Client: The target is the phosphohistidine phosphatase SixA from Nitratifractor.

Target sequence: MSKKLILMRHAKSSWKEPLPDQERPLNKRGKRAAKMIGKTLAEKGIIPDLILSSDAKRARATAKRVLKALDKEKIDLQLDPALYAADAREILREIEKTEDKIQTLMVVAHNPGISELAVMLSGEDAFSWLPTAAVVVLEIDGDSWREIAPGKAKVLLHLIPREWEKS

Starting minibinder: MLSKKEAIELIEKILKEHGIPEFHFKILVPEVELFLAMKYGKSLKDYADNPKLFADRVKEFIKENV

The predicted pose of the binder on its target:
């Protein structure tokens, strides 16, 4: 059985207050988008066993809202400070630490690293800049998270929240 | 022609027009540059002769990311 990797850029955050970057909260649009993504993933039967998120406020809030909207038992959420401002290679390193019993891993992180990783794993230039709350679902070639190779992942799904499609 | 300095000033002007405090410009200005590079393969100097397209792409950045 092949593994699935769900890559998500955190949802829209507020720039209204002069807060440190790690402390910026989601804005109203970001909250709605995170909920919509979680509902869409549940509707499509794409359910993570584990959600691994940057511990930046906007990322963990995205992950928590996705988790709630998935509305499924047995989904673990872990915060990983190493994902904050991580480049593609650093994100991949954290993914490679995942226990092989995890069949579907979701990662919530930041641009540019999350976009670069999506391109690296799939070879698809369409992911060169993922907007906030965008999701790419990849099928991983191999039986271990340690065996991920560039250009080998198959794209199963690409989601862009409807709110910026309307604007 | 739009110089590098003028392009940065235009980014800042558009950010300010969208209600974004100057406190965040040190993060957002480089993010606009990165957006243009990653999505469009363009640097600031590539817009020297097309300030209208530049401004449109800065507004696109704000819509998608801010």
């Amino acid at each position: 059985m092949s593994k699935k990797l769900i890559l998500m850029r955190h949802a829209k955050s507020s720039w209204k207050e002069p807060l440190p970057d790690q402390e910026r909260p989601l804005n109203k649009r970001g909250k709605r988008a995170a909920k919509m993504i979680g509902k869409t993933l549940a509707e499509k039967g794409i359910i993570p066993d584990l959600i691994l998120s940057s511990d930046a406020k906007r990322a963990r809030a995205t992950a928590k809202r996705v988790l709630k909207a998935l509305d499924k038992e047995k989904i673990d959420l872990q915060l990983d400070p190493a994902l904050y401002a991580a480049d593609a290679r650093e994100i991949l390193r954290e993914i490679e630490k995942t226990e092989d019993k995890i069949q579907t891993l979701m990662v919530v992180a930041h641009n540019p690293g999350i976009s670069e990783l999506a391109v690296m794993l799939s070879g698809e230039d369409a992911f060169s800049w993922l907007p906030t709350a965008a999701v790419v679902v990849l099928e991983i070639d191999g039986d271990s998270w340690r065996e991920i190779a560039p250009g080998k992942a198959k794209v199963l799904l690409h989601l862009i929240p409807r709110e910026w499609e309307k604007s | 022609m739009l110089s590098k300095k003028e392009a940065i000033e235009l980014i800042e002007k558009i950010l300010k027009e969208h209600g974004i405090p100057e406190f965040h410009f040190k993060i957002l200005v480089p993010e606009v540059e990165l957006f243009l590079a990653m999505k469009y393969g363009k640097s600031l100097k590539d817009y020297a002769d097309n300030p209208k397209l530049f401004a449109d792409r800065v507004k696109e950045f704000i819509k998608e990311n801010v």

Consultant: All structures and binding effects here are computed, so however plausible, they are not measurements.

Client: The first design mutates the binder with H24Q+F35Y. H24 packs against target W15 and P18 and hydrogen-bonds to the W15 and E17 backbone, while F35 rests on target W129.

Consultant: Predicted binding is about unchanged. Q24 keeps both hydrogen bonds and Y35 still meets W129, so each seems an adequate substitute.

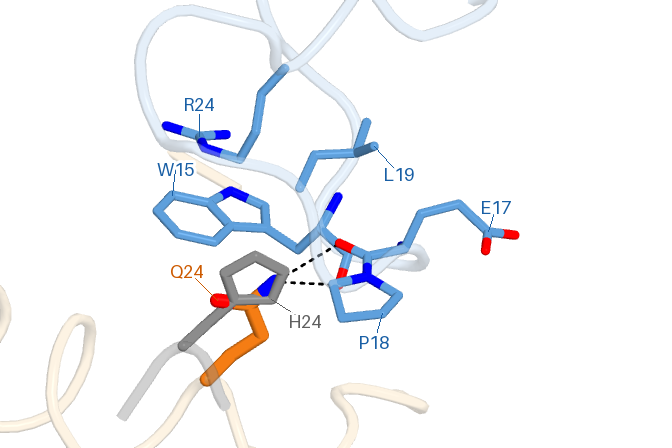
H24Q near target W15, E17 and P18, with the old side chain gray, the new one orange and target residues blue. The close-ups each come from a single predicted structure, whose polar contacts are dashed; the text goes by what most predictions agree on, which may be fewer bonds.

Client: What about P21V+H24Y+I27E+A37K? P21 touches target K16, I27 lies against target W15 and D21, and A37 has no steady contact.

Consultant: This is predicted to bind worse. Y24 reaches more of the target's loop, but E27 sits close to D21. Repulsion between these carboxylates is a plausible cause.

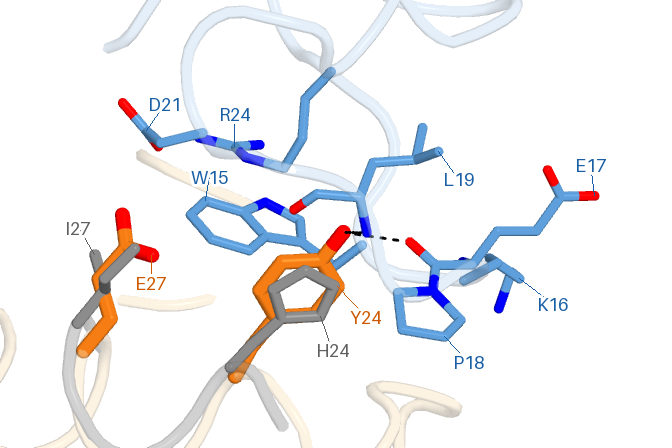
H24Y and I27E with target W15, E17, P18 and D21.

Client: And I27F+F35G, changing side chains that rest on target W15 and W129?

Consultant: It comes out far behind in the prediction. F27 makes no steady contact and G35 only grazes W129. Losing nonpolar cover on both tryptophans probably explains it.

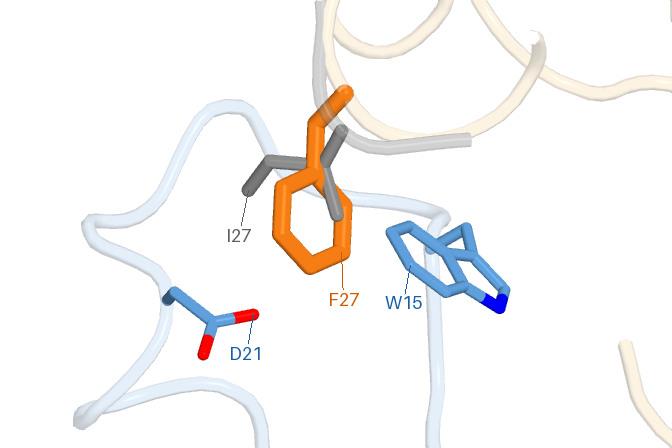
I27F with target W15 and D21.

Client: Next is P21I+N65S. P21 contacts target K16, and N65 hydrogen-bonds to target R9 and W129, also packing against the latter.

Consultant: The pair is predicted to stabilize the complex and becomes the reference. I21 lies against target E17 and P18, S65 keeps both hydrogen bonds, and binder K39 and F61 now reach W129. The smaller serine may make room, though either mutation could be responsible.

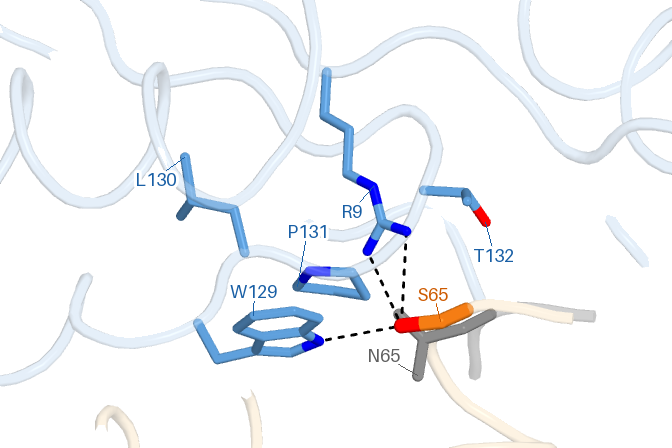
N65S with target R9, W129 and T132.

Client: How does L28K+E31L+F35E+K63M fare? L28 touches target W15, F35 covers target W129, E31 skims it, and K63's backbone bonds to target K12.

Consultant: It is expected to hurt badly, and no reliable binding arrangement emerges. Replacing two nonpolar tryptophan partners with charges is a reasonable suspect.

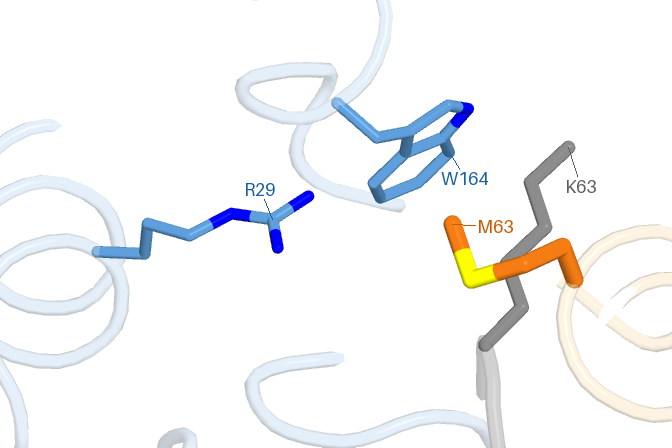
K63M with target R29 and W164.

Client: What of H24Y+F25Y? H24 now packs against target W15 and R24, keeping its bonds to the loop backbone. F25 has no lasting contact.

Consultant: The prediction is level with the reference, which stays. Y24 adds packing on target E17 and P18 and bonds to the E17 and L19 backbone, while Y25 stays uninvolved. Extra contact need not bring an advantage.

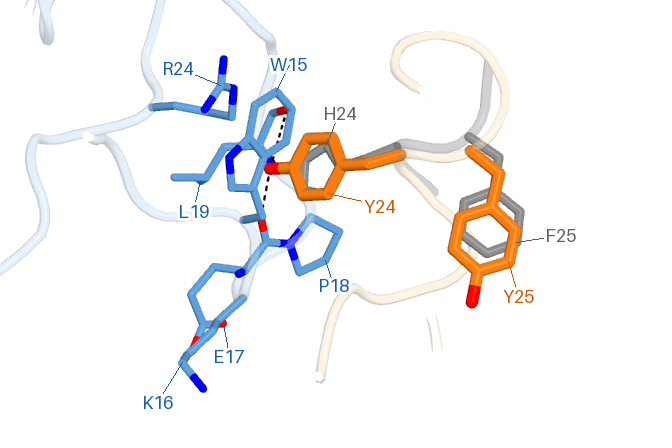
H24Y and F25Y with target W15, E17, P18, L19 and R24.

Client: Consider H24Y+I27M+L28Y+L34I. The first three positions all touch target W15, and L34 meets target P112.

Consultant: This design is predicted to bind much worse. I34 still meets P112, but M27 retains only target D21 and Y28 hardly reaches W15. Since H24Y was tolerated, poorer packing around W15 is the likelier cause.

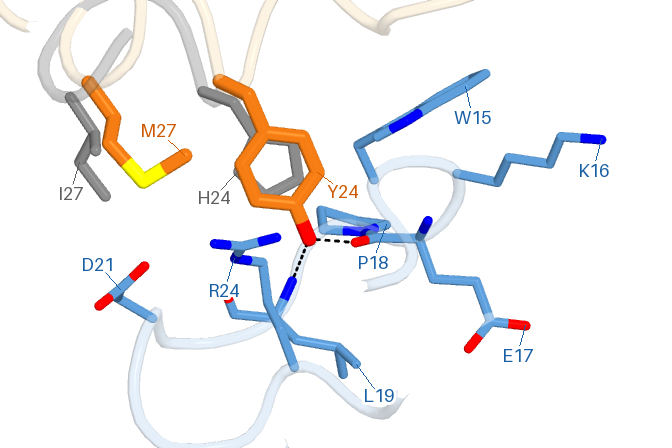
H24Y and I27M with target W15, P18, D21 and R24.

Client: Then L28M+K63R+E64W+S65A? L28 contacts target W15, and K63 bonds to target K12. E64 touches target P131, bonds to the T132 backbone and forms a salt bridge with R162. S65 bonds to target R9 and W129.

Consultant: The combination is predicted to destabilize the complex. M28 and R63 keep the old contacts, and W64 trades the salt bridge for packing on target W164. Alanine lacks serine's hydroxyl, so the lost bonds to R9 and W129 may be the cost.

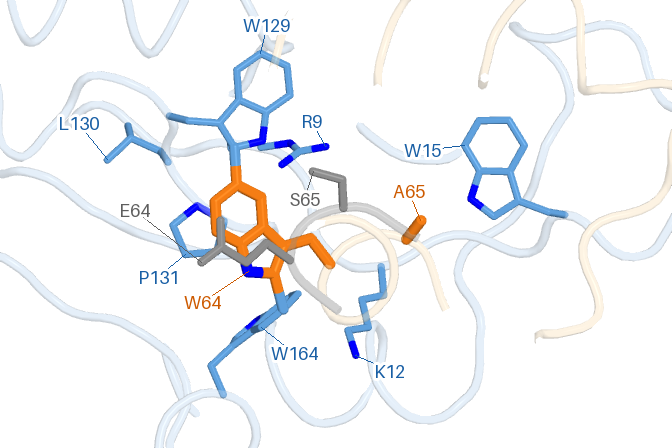
E64W and S65A with target R9, W129, P131 and W164.

Client: How about H24Y+M38N+K39L+S65D? H24 holds the target's W15 loop, M38 spans target P112, E116 and W129, and K39 and S65 also contact W129.

Consultant: It comes out behind in the prediction, even though D65 forms a salt bridge with target R9. N38 bonds to E116 but leaves P112, and L39 stays on W129 while binder F61 loses it. The new polar contacts may not repay the lost packing.

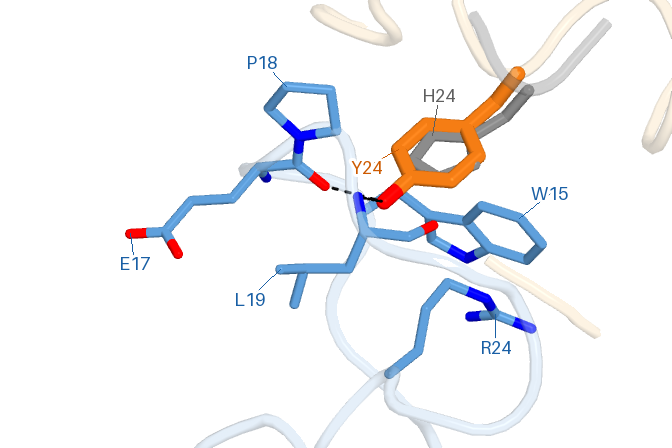
H24Y with target W15, E17, P18, L19 and R24.

Client: Take L28I+E31K+S65A+V66T. L28 and V66 lie against target W15, V66's backbone bonds to target K12, E31 brushes target W129, and S65 bonds to target R9 and W129.

Consultant: Predicted binding is far worse, with no dependable placement of the binder. Altering two W15 partners while removing the serine hydroxyl may disturb too much at once.

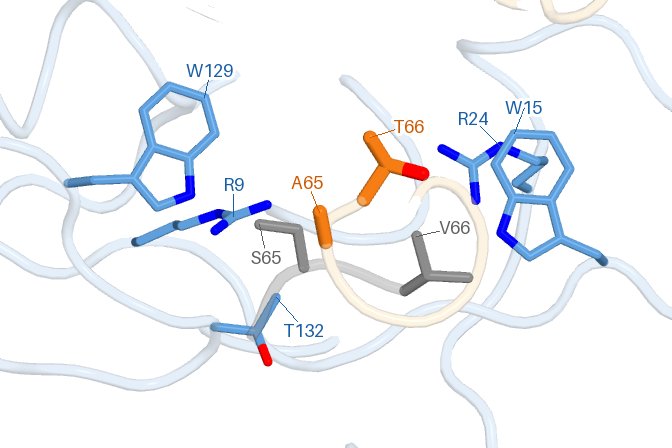
S65A and V66T with target R9, W15 and W129.

Client: And H24Y+E64N? H24 bonds to the target's W15 loop, while E64 contacts target P131, T132 and R162.

Consultant: The prediction shows no real change, so the reference stands. Y24 spreads over the loop as before. N64 keeps P131 and the T132 backbone bond, and adds target W129 and W164. The R162 salt bridge therefore looks replaceable.

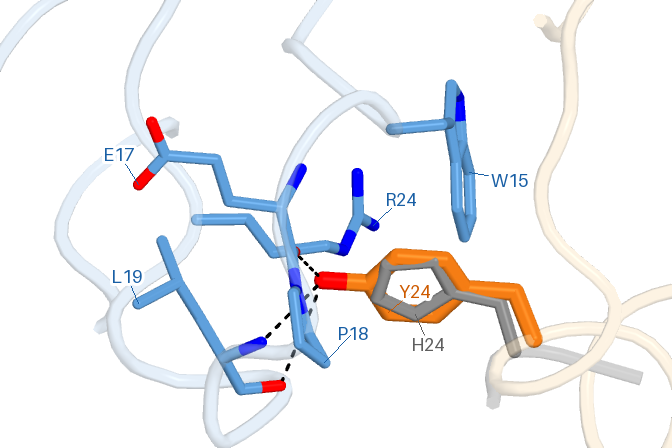
H24Y with target W15, E17, P18, L19 and R24.

Client: What happens with E9R+F23K+F35Y+S65N? Binder E9 makes no steady contact, F23 covers target P18 and L19, F35 meets target W129, and S65 bonds to target R9 and W129.

Consultant: These mutations are expected to hurt. Y35 and N65 keep their partners, but K23 retains only P18 and binder K39 leaves W129. Losing the ring at 23 or undoing the earlier N65S could each contribute.

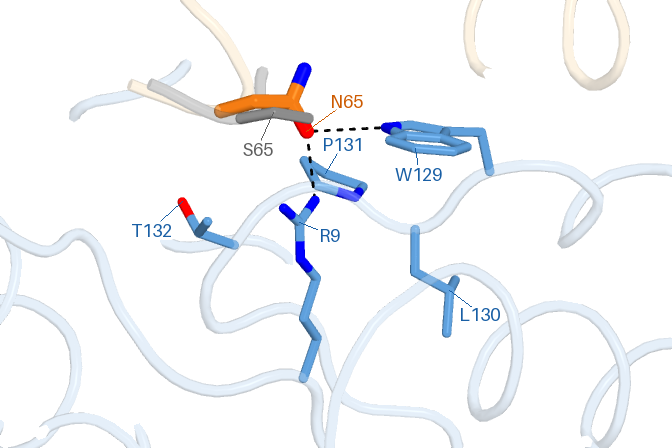
S65N with target R9, W129 and T132.

Client: Now H24F+F35T+E64W+S65Y. H24 and E64 bond to the target backbone, F35 packs against target W129, and S65 bonds to target R9 and W129.

Consultant: It falls far behind in the prediction, without a trustworthy bound structure. Phenylalanine cannot make histidine's hydrogen bonds, threonine offers W129 less surface, and two large rings may crowd the binder's tail.

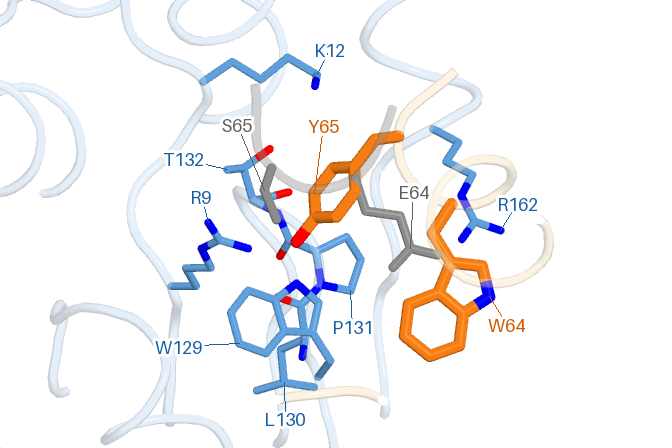
E64W and S65Y, laid onto the reference's pose, with target R9, W129, P131 and T132.

Client: What about I20V+H24Y+K63A+E64N? I20 only grazes target W15, H24 bonds to that loop, K63's backbone bonds to target K12, and E64 contacts target P131, T132 and R162.

Consultant: This is predicted to bind better and becomes the reference. V20 packs against W15, and binder I21 gains a backbone bond to it. Y24 covers the loop, A63 keeps the K12 bond, and N64's backbone bonds to target R9. H24Y+E64N alone made no difference, so I20V, K63A or both probably tip the balance, perhaps together with that pair.

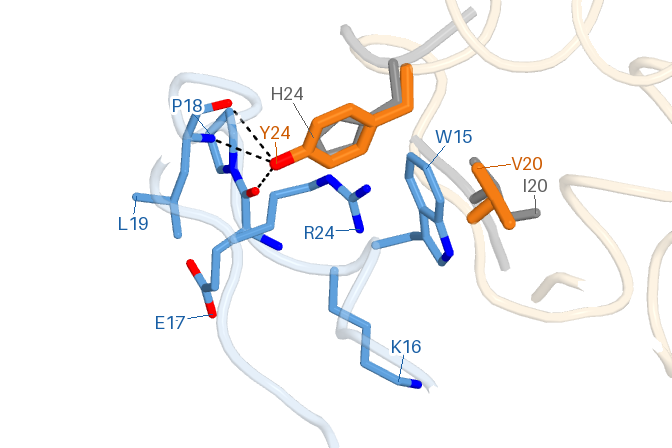
H24Y and I20V with target W15, E17, P18, L19 and R24.

Client: From there, V20L+L34F+F35V+I62L? V20 rests on target W15 and F35 on target W129. L34 lightly touches target P112 and W129, and I62 skims target K12.

Consultant: The set is predicted to destabilize the complex severely, leaving no credible pose. All four remain nonpolar, so shape probably matters, including the missing ring at 35.

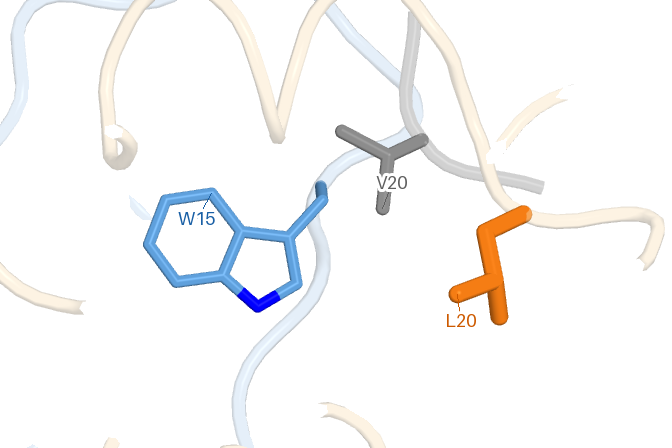
V20L, laid onto the reference's pose, with target W15.

Client: And V20H+E31Y+S65R+V66I? V20 and V66 contact target W15, E31 brushes target W129, and S65 bonds to target R9 and W129.

Consultant: It is predicted to bind far worse, and the binder's position is uncertain. Every replacement is larger and R65 would put positive charge near R9, so crowding and repulsion are possible reasons.

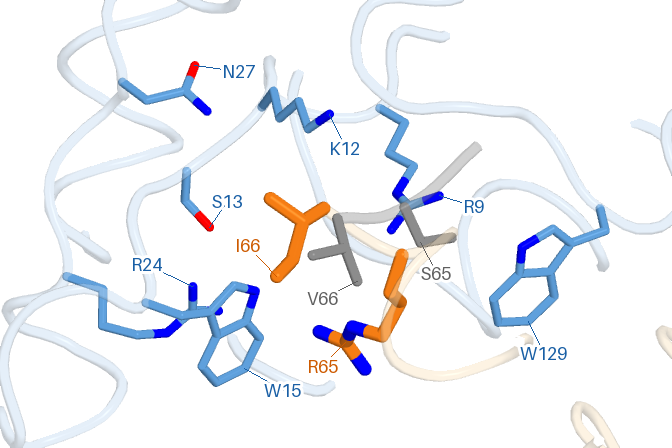
S65R and V66I with target R9, W15 and W129.

Client: Which design is best overall, and what does this target want?

Consultant: The best in the predictions is I20V+P21I+H24Y+K63A+E64N+N65S: MLSKKEAIELIEKILKEHGVIEFYFKILVPEVELFLAMKYGKSLKDYADNPKLFADRVKEFIANSV

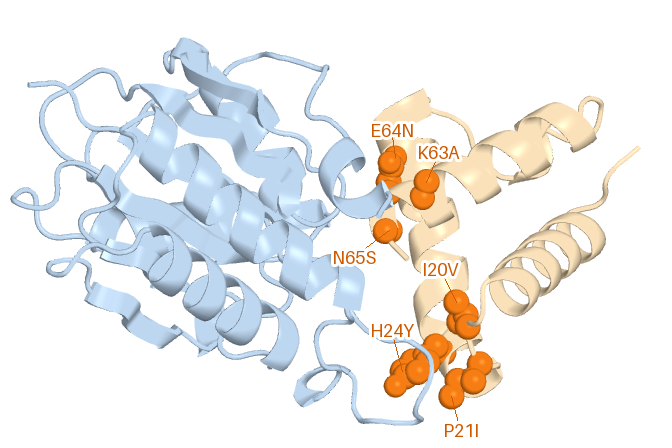
The final complex, with the target pale blue, the binder pale orange and side chains that differ from the start as orange spheres.

Consultant: The predictions favor nonpolar cover on two target tryptophans. Binder V20, I27, L28 and V66 surround W15, with I21 and F23 along the adjoining loop. Position 24 suits a side chain that hydrogen-bonds to that loop's backbone, such as tyrosine, histidine or glutamine. Target W129 favors an aromatic ring at binder position 35, supported by M38, K39 and F61.

In the binder's tail, positions 63 and 64 make backbone bonds to target K12, R9 and T132, while a small hydrogen-bonding serine at 65 reaches R9 and W129.

The predictions argue against an acid at 27 beside target D21, bulk at 65, losing the ring at 35, and charging or reshaping the W15 partners at 27 and 28. Every design changes several residues at once, so these individual preferences remain inferences.